User: The target is glutaredoxin from Paenibacillus.

Target sequence: MTDERVNEVSKRIEIFTDSGRFGDQFTERVKGAACPRCVITVYDAHQPEALETMRAKAEAYGVTILPSVAVDGHLVDMDSLQQGTIRKGLNPC

Starting antibody Fv: VH: EVQLVQSGAEVKKPGSSVKVSCKASGYTFTSHYMHWVRQAPGQGLEWIGEISPAINTIKYNQKFKDRATLTVDKSTSTAYMELSSLRSEDTAVYYCARGALQYLLPIMDVWGQGTLVTVSS VL: DIQMTQSPSSVSASVGDRVTITCKASQSIYDSLAWYQQKPGKSPKLLIYKANNLQSGVPSRFSDSGSGTDFTLTISSLQPEDFATYFCQQLATSPLTFGGGTKVEIK

In silico complex, binder last:
């Protein structure tokens, strides 16, 4: 259950990827690690209809590499995601 | 400033392997791709592959998939490219290049100085 | 694999000349193209990408145009430091292939 207003119930997870280059493995791992109340949006550079929105978000967040993950508008340290669990890098929901 | 410094020239015999290093400085190593590209004498550029240092996601040019190995050591901010079963046609300058997304394009904005690998009997 | 056909393979020109280099992709790469300059004995240097996004420090006499399969790099008034080899690269699909290069030489 998510609420887009000022509410403390869930986190927004935004995944930036390119399935033509990286497949879906990373995206599925993030989805599997996210808590049930988190809202997940996937921006896939391989999907041309979504590129305008994806470019705007990537520029706003300073995305320099794919795949990348943002939580509540802030890029997650990718080393944290690698070191053991993607859940640890996403911090608690 | 951002720099990529590669290991020195190597002379190898056919059938052996070479491992070229690329030490990065001046930026967060895990925030950018590392690409490897080679150039045979008097020839064009040939993309070998890329690695994302943060999660060790690797993409190889199919031509090199069976012989090339890309790795990183995050503690030293160093990328490595190993090419096995060397042949004379592998004689080339090998470059590392930093990849950054601009408009979601993985441009190669900073290049190492190149490492000449000579394969001769 | 996407083939990148670059032409001409060489051009002889004088300082002040306008030089045009073309690059053709074997299938659409949309706008996903970059141009590099390489001087003898040096590593490639990024010049320009995606329709006139000049890399920092690159003179405005360099421009590019095109989309889909046909792309052009233009040097509006050739300078002595511009004699080099130029490569295009498609960035749409792995492997990230390069054109064969165009050598710009003194006439």
């Amino acid at each position: 259950m998510t609420d887009e207003r000022v509410n403390e119930v869930s986190k927004r997870i935004e995944i930036f990827t390119d399935s033509g280059r990286f497949g879906d493995q990373f995206t599925e791992r993030v989805k599997g690690a996210a808590c049930p109340r988190c809202v997940i949006t996937v921006y896939d550079a391989h999907q041309p209809e979504a590129l305008e929105t994806m470019r705007a978000k990537a520029e706003a967040y300073g995305v320099t590499i794919l795949p990348s993950v943002a939580v509540d508008g802030h890029l997650v340290d990718m080393d944290s995601l690698q070191q053991g669990t993607i859940r640890k890098g996403l911090n608690p929901c | 400033e951002v720099q990529l410094v590669q290991s020195g020239a190597e002379v190898k015999k056919p059938g052996s392997s070479v491992k070229v290093s690329c030490k990065a400085s001046g930026y967060t190593f895990t925030s950018h791709y590392m690409h490897w590209v080679r150039q045979a004498p008097g020839q064009g550029l040939e993309w070998i592959g890329e690695i994302s240092p943060a999660i060790n996601t690797i993409k190889y040019n199919q031509k090199f998939k069976d012989r090339a190995t890309l790795t990183v050591d995050k503690s030293t901010s160093t990328a490595y490219m190993e090419l096995s079963s060397l042949r004379s046609e592998d004689t080339a300058v090998y470059y590392c290049a930093r990849g950054a997304l601009q408009y979601l394009l993985p441009i190669m904005d900073v290049w190492g100085q190149g490492t000449l690998v000579t394969v001769s009997s | 694999d996407i083939q990148m056909t670059q032409s001409p393979s060489s051009v002889s020109a004088s300082v002040g000349d306008r030089v045009t280099i073309t690059c053709k992709a074997s299938q659409s790469i949309y706008d996903s193209l970059a141009w590099y300059q390489q001087k003898p004995g040096k590593s490639p240097k990024l010049l320009i990408y995606k329709a006139n996004n000049l890399q920092s420090g690159v003179p405005s006499r360099f421009s590019d145009s095109g989309s889909g399969t046909d792309f052009t790099l233009t040097i509006s008034s050739l300078q002595p430091e511009d004699f080099a080899t130029y490569f295009c690269q498609q960035l749409a699909t792995s492997p990230l292939t390069f054109g064969g290069g165009t050598k710009v030489e003194i006439k």

Every structure and binding outcome discussed here comes from computation, not from experiment.

Does the H:Leu101Ile variant bind less well than the starting design?

Reply: No, it is predicted to bind about as well, so the start remains our reference. H: and L: mark the antibody's heavy and light chains, each numbered sequentially; unprefixed residues are the target's. In CDR-H3, H:Leu101 lies against Thr64, Ile65 and Leu66 and shares a backbone hydrogen bond with Thr64. Isoleucine's placement is uncertain, but its similar size and hydrophobicity may explain the tolerance.

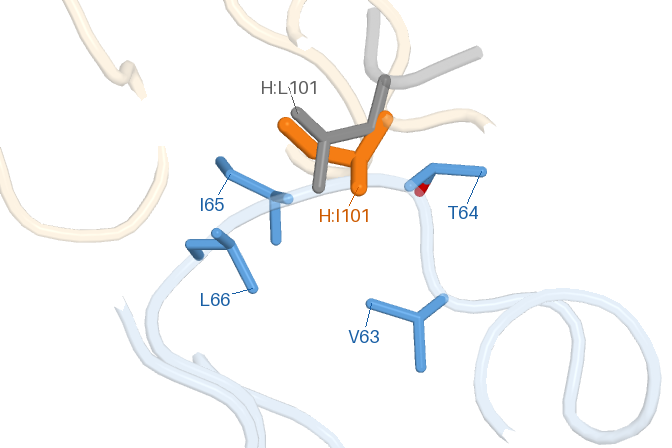
H:Leu101Ile beside Val63, Thr64, Ile65 and Leu66, with the old side chain gray, the new one orange and target residues blue. Throughout, dashed lines are the polar contacts of just the one model drawn; the discussion ignores those that don't recur across predictions.

User: Does H:Leu101Arg disrupt association with the target?

Reply: Yes, predicted association is weaker, and leucine stays. The arginine cannot be placed reliably, but its charge plausibly suits the nonpolar Ile65 and Leu66 poorly.

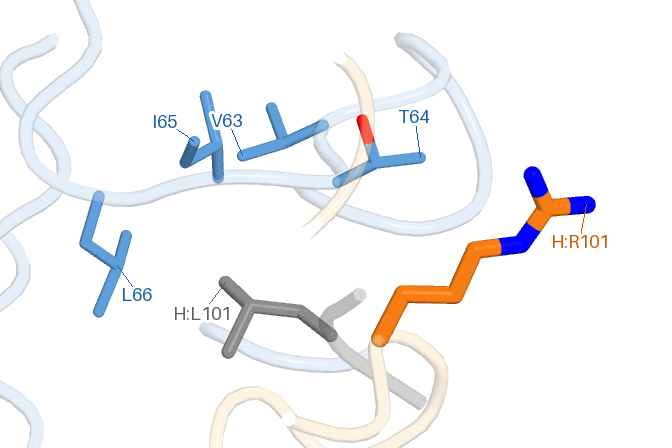
H:Leu101Arg with target residues Val63 through Leu66.

User: Is binding preserved with H:Tyr103Thr?

Reply: Yes, predicted binding is essentially preserved, and the reference stands. This CDR-H3 tyrosine hydrogen-bonds to Arg55 through its backbone, whereas threonine only grazes that residue. H:Thr30 also loses its contact with Asp79, so neither interaction seems decisive.

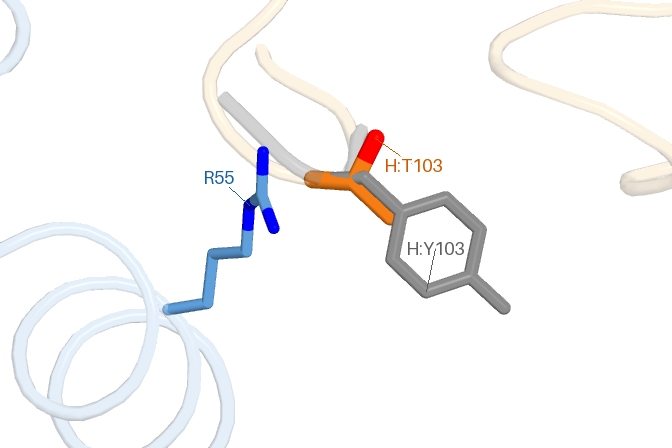
H:Tyr103Thr next to target Arg55.

User: Does H:Ile55Val bind less well than the reference?

Reply: No, about as well in the prediction, so it is not adopted. In CDR-H2, isoleucine rests against Phe26 and Pro67. The shorter valine keeps Pro67 and trades Phe26 for Gln82, suggesting that a smaller nonpolar side chain suffices.

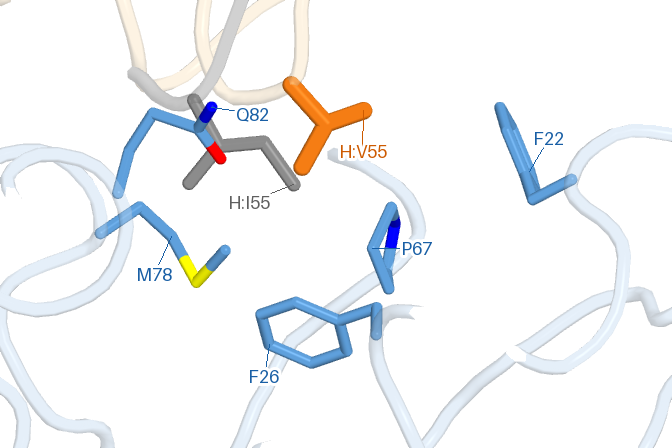
H:Ile55Val among target Phe22, Phe26, Pro67, Met78 and Gln82.

User: Does H:Ile55Thr disrupt association?

Reply: Yes, modelled association suffers, and isoleucine stays. Threonine's position is uncertain. Since it resembles valine with one methyl replaced by a hydroxyl, polarity near Phe26 and Pro67 is a likelier cause than size.

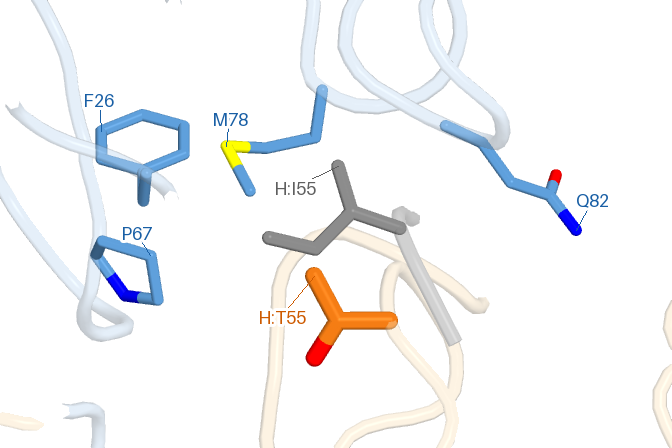
H:Ile55Thr with target Phe26, Pro67, Met78 and Gln82.

User: Is binding preserved in the H:Pro53Leu variant?

Reply: Yes, computed binding hardly changes, and the reference holds. This CDR-H2 proline brushes Gln82, while leucine brushes Ile65. Nearby, H:Ser52 gains a hydrogen bond to the Leu66 backbone and H:Ala54 meets Ile65, without evident benefit.

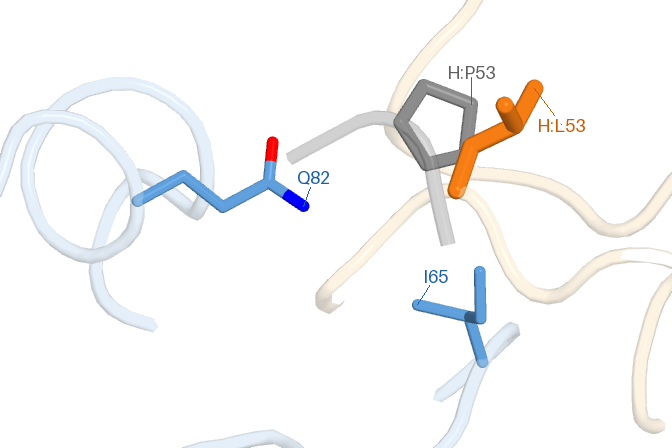
H:Pro53Leu near target Ile65 and Gln82.

User: Does H:Gln102Gly bind less well than the reference?

Reply: No, it is predicted to bind better and becomes the reference. Neither residue at this CDR-H3 position touches the target consistently. The backbone hydrogen bonds from H:Leu101 to Thr64 and H:Tyr103 to Arg55 disappear, as does the contact of H:Thr30 with Asp79. The contacts therefore do not explain the gain; glycine's flexibility may let the loop settle more comfortably.

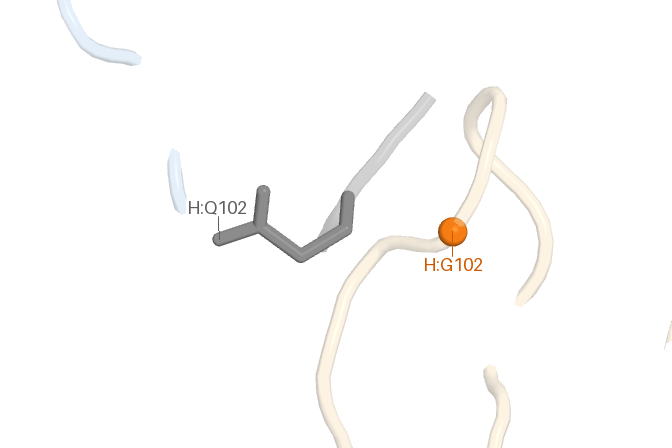
H:Gln102Gly, with no target residue close enough to draw.

User: Does H:Tyr103Gln disrupt association in this background?

Reply: No, predicted association is essentially unaffected, and tyrosine stays. Its ring now lies against Arg55, whereas glutamine offers that residue a hydrogen bond. One interaction may substitute for the other.

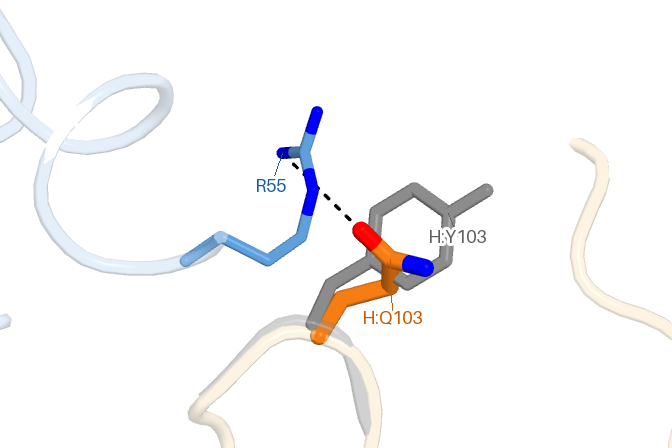
H:Tyr103Gln beside target Arg55.

User: Is binding preserved with H:Ser31Thr?

Reply: Yes, it is expected to be about the same, leaving the reference unchanged. Both residues hydrogen-bond to Thr64 through the CDR-H1 backbone, which probably makes the extra methyl unimportant.

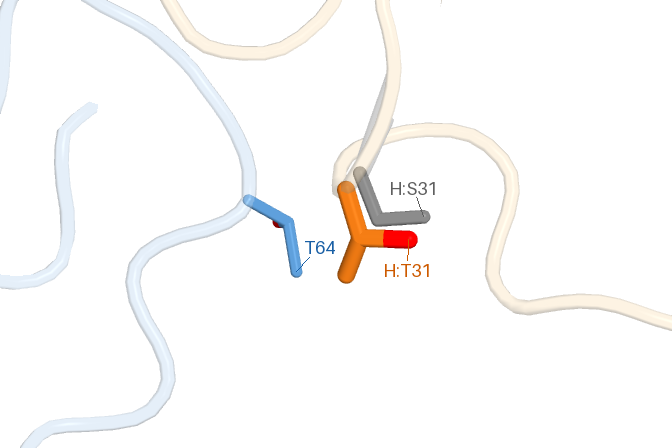
H:Ser31Thr beside target Thr64.

User: With H:Gly102 in place, does H:Leu101Arg bind less well than the reference?

Reply: Yes, predicted binding is again weaker, so leucine remains. It now touches Val63, Thr64, Ile65 and Leu66, while arginine keeps only Thr64. H:Ser31 also loses its bond to Thr64, and H:Leu104 its contact with Arg55. This supports the inference that the patch prefers a hydrophobic partner.

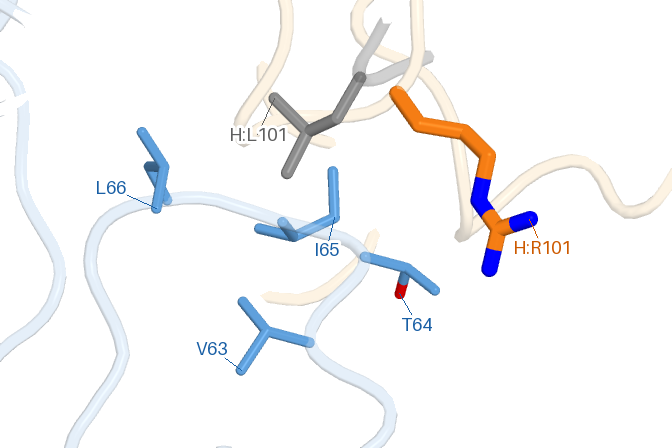
H:Leu101Arg alongside target Val63, Thr64, Ile65 and Leu66.

User: Does H:Thr57Leu disrupt association?

Reply: No, modelled association is promoted, and this becomes the reference. The CDR-H2 threonine touches Phe22 in the starting design but has no steady contact by this step. Leucine reaches both Phe22 and Pro67, and its longer hydrocarbon side chain probably covers their nonpolar rings better.

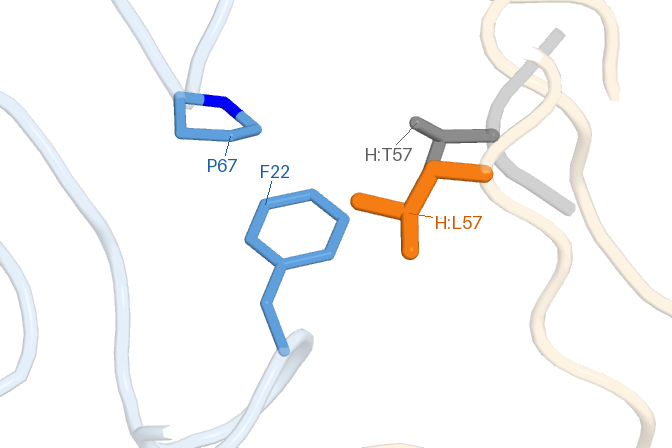
H:Thr57Leu with target Phe22 and Pro67.

User: Is binding preserved in the L:Ala92Tyr variant?

Reply: It is predicted to be preserved and improved, so the mutation is carried forward. In CDR-L3, alanine hydrogen-bonds to His46 through its backbone. Tyrosine keeps that bond, leans against His46 and adds a bond to the histidine's backbone. Elsewhere, H:Tyr33 gains a hydrogen bond to Arg21, and L:Thr93 one to the Gly20 backbone. The larger side chain may steady this part of the interface.

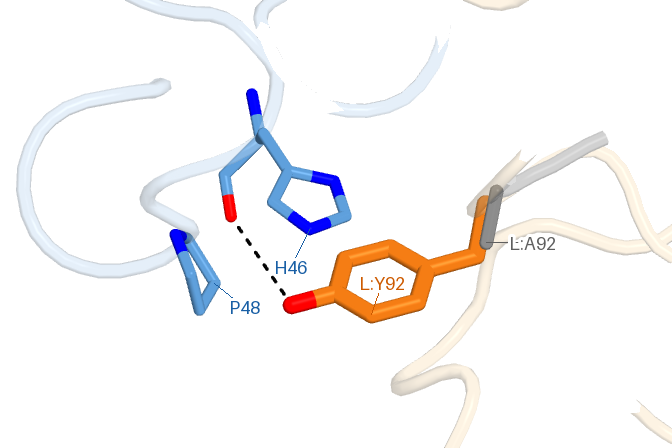
L:Ala92Tyr near target His46 and Pro48.

User: Does H:Tyr33Phe bind less well than that reference?

Reply: No, computed binding is comparable, and tyrosine stays. This CDR-H1 residue touches Arg21, Phe22, Ile65 and Leu66, with hydrogen bonds to Arg21 and the Leu66 backbone. Phenylalanine retains only the Phe22 and Ile65 contacts. The hydroxyl's bonds may do little more than repay the cost of removing it from water.

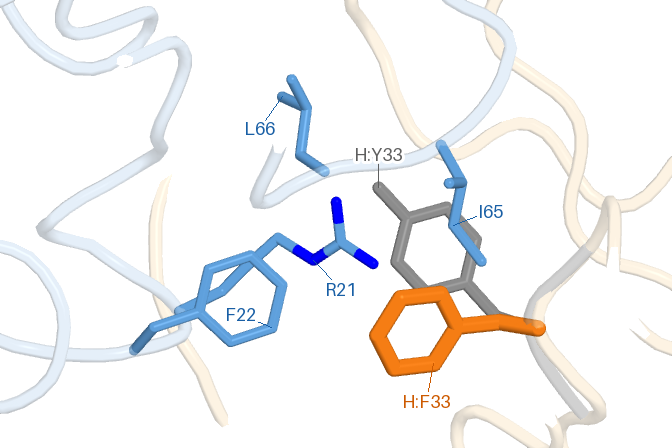
H:Tyr33Phe among target Arg21, Phe22, Ile65 and Leu66.

User: Does H:Ser31Asp disrupt association?

Reply: No, association is predicted to be largely unaffected, and the reference stands. Serine's backbone bond to Thr64 is lost, and aspartate only skims Thr64 and Ile65. Its charge may stay in water at little cost.

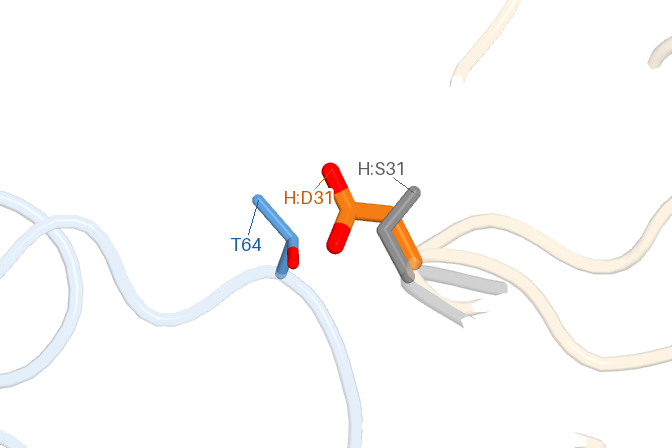
H:Ser31Asp next to target Thr64.

User: Is binding preserved with H:Ser52Tyr?

Reply: Yes, and predicted binding improves, making this the reference. In CDR-H2, serine scarcely reaches Ile65. Tyrosine fits against Ile65, Leu66, Pro67 and Met78 and hydrogen-bonds to the Pro67 backbone. H:Thr30 gains a hydrogen bond to Asp79 and H:Lys59 meets Arg21, although H:Leu101 loses Val63. The ring likely fills unused hydrophobic space while its hydroxyl finds a polar partner.

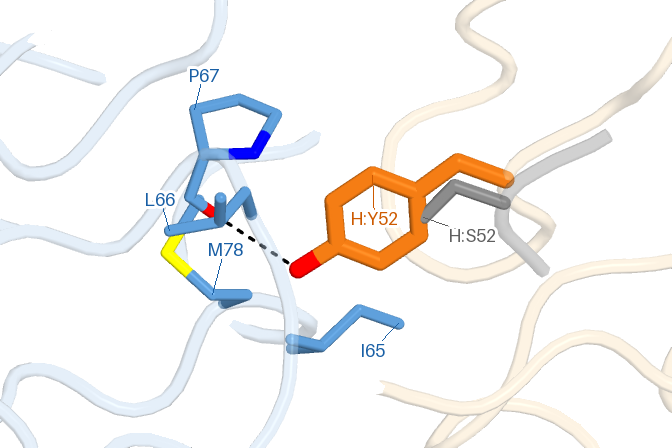
H:Ser52Tyr with target Ile65, Leu66, Pro67 and Met78.

User: Does L:Ser94Trp bind less well than the reference?

Reply: Yes, far less well in the prediction, so serine stays. Its backbone, in CDR-L3, hydrogen-bonds to that of Gly20. Tryptophan loses this bond and lies against Arg21 instead. H:Tyr33 loses its bond to Arg21, and H:Thr30 both its bond and its packing with Asp79. Losses across both chains suggest that the bulky ring shifts how the antibody sits.

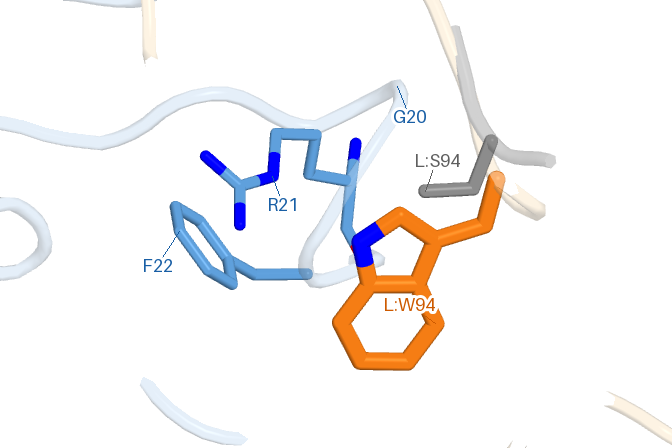
L:Ser94Trp beside target Gly20, Arg21 and Phe22.

User: Does H:Tyr33Asn disrupt association?

Reply: No, modelled association is about the same, and the reference is kept. Of tyrosine's contacts, asparagine retains only Ile65. H:Ile55 also loses Pro67, while Arg55 loses its bond with the H:Tyr103 backbone and its packing with L:Lys50. In return, H:Ser31 bonds to Thr64 and H:Leu101 regains Val63. These may compensate, though the contacts do not fully explain the tolerance.

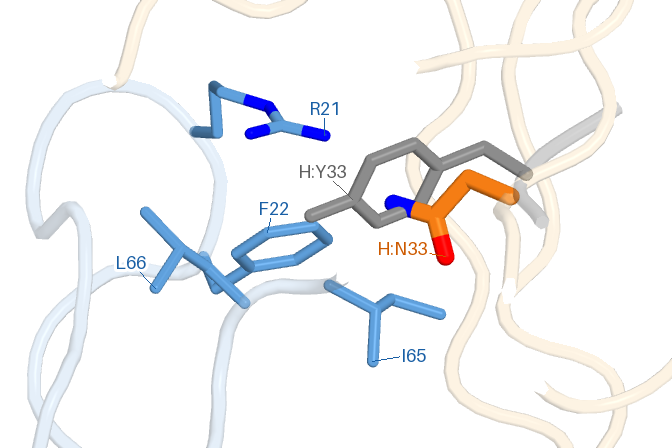
H:Tyr33Asn with target Arg21, Phe22, Ile65 and Leu66.

User: Which design ranks best overall?

Reply: The one carrying H:Gln102Gly + H:Thr57Leu + L:Ala92Tyr + H:Ser52Tyr. It is predicted to bind far better than the start, and its interface is modelled with confidence.

Final sequence: VH: EVQLVQSGAEVKKPGSSVKVSCKASGYTFTSHYMHWVRQAPGQGLEWIGEIYPAINLIKYNQKFKDRATLTVDKSTSTAYMELSSLRSEDTAVYYCARGALGYLLPIMDVWGQGTLVTVSS VL: DIQMTQSPSSVSASVGDRVTITCKASQSIYDSLAWYQQKPGKSPKLLIYKANNLQSGVPSRFSDSGSGTDFTLTISSLQPEDFATYFCQQLYTSPLTFGGGTKVEIK

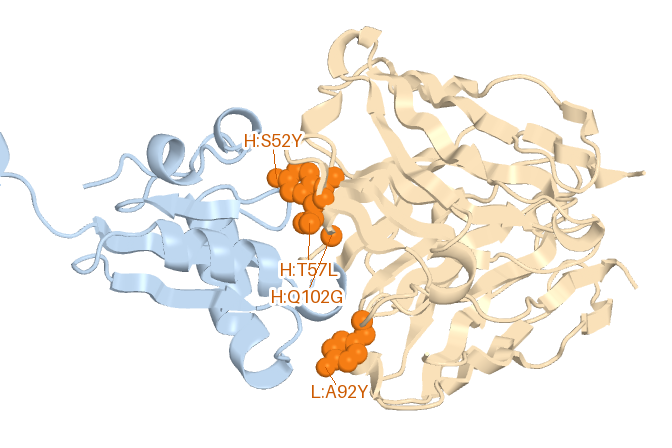
The final complex, with the target pale blue, the antibody pale orange and side chains that differ from the start as orange spheres.

User: What does this target want from a binder?

Reply: The predictions favor hydrophobic coverage of the surface formed by Phe22, Phe26, Ile65, Leu66, Pro67 and Met78. That comes from the aromatic H:Tyr52 and the aliphatic H:Ile55, H:Leu57 and H:Leu101. They also favor L:Tyr92 against His46, and H:Gly102, perhaps for loop flexibility.

Around this core, H:Glu50 forms a salt bridge with Arg21 and H:Lys74 with Asp79, while H:Leu104 rests on Met54 and Arg55, though no step tests them. H:Ser31, H:Tyr33, H:Pro53 and H:Tyr103 tolerate the replacements tried, so even a richly connected residue need not be essential.

The predictions argue against arginine in place of H:Leu101, a polar threonine in place of H:Ile55, and tryptophan's bulk in place of L:Ser94, where the small residue allows backbone pairing with Gly20.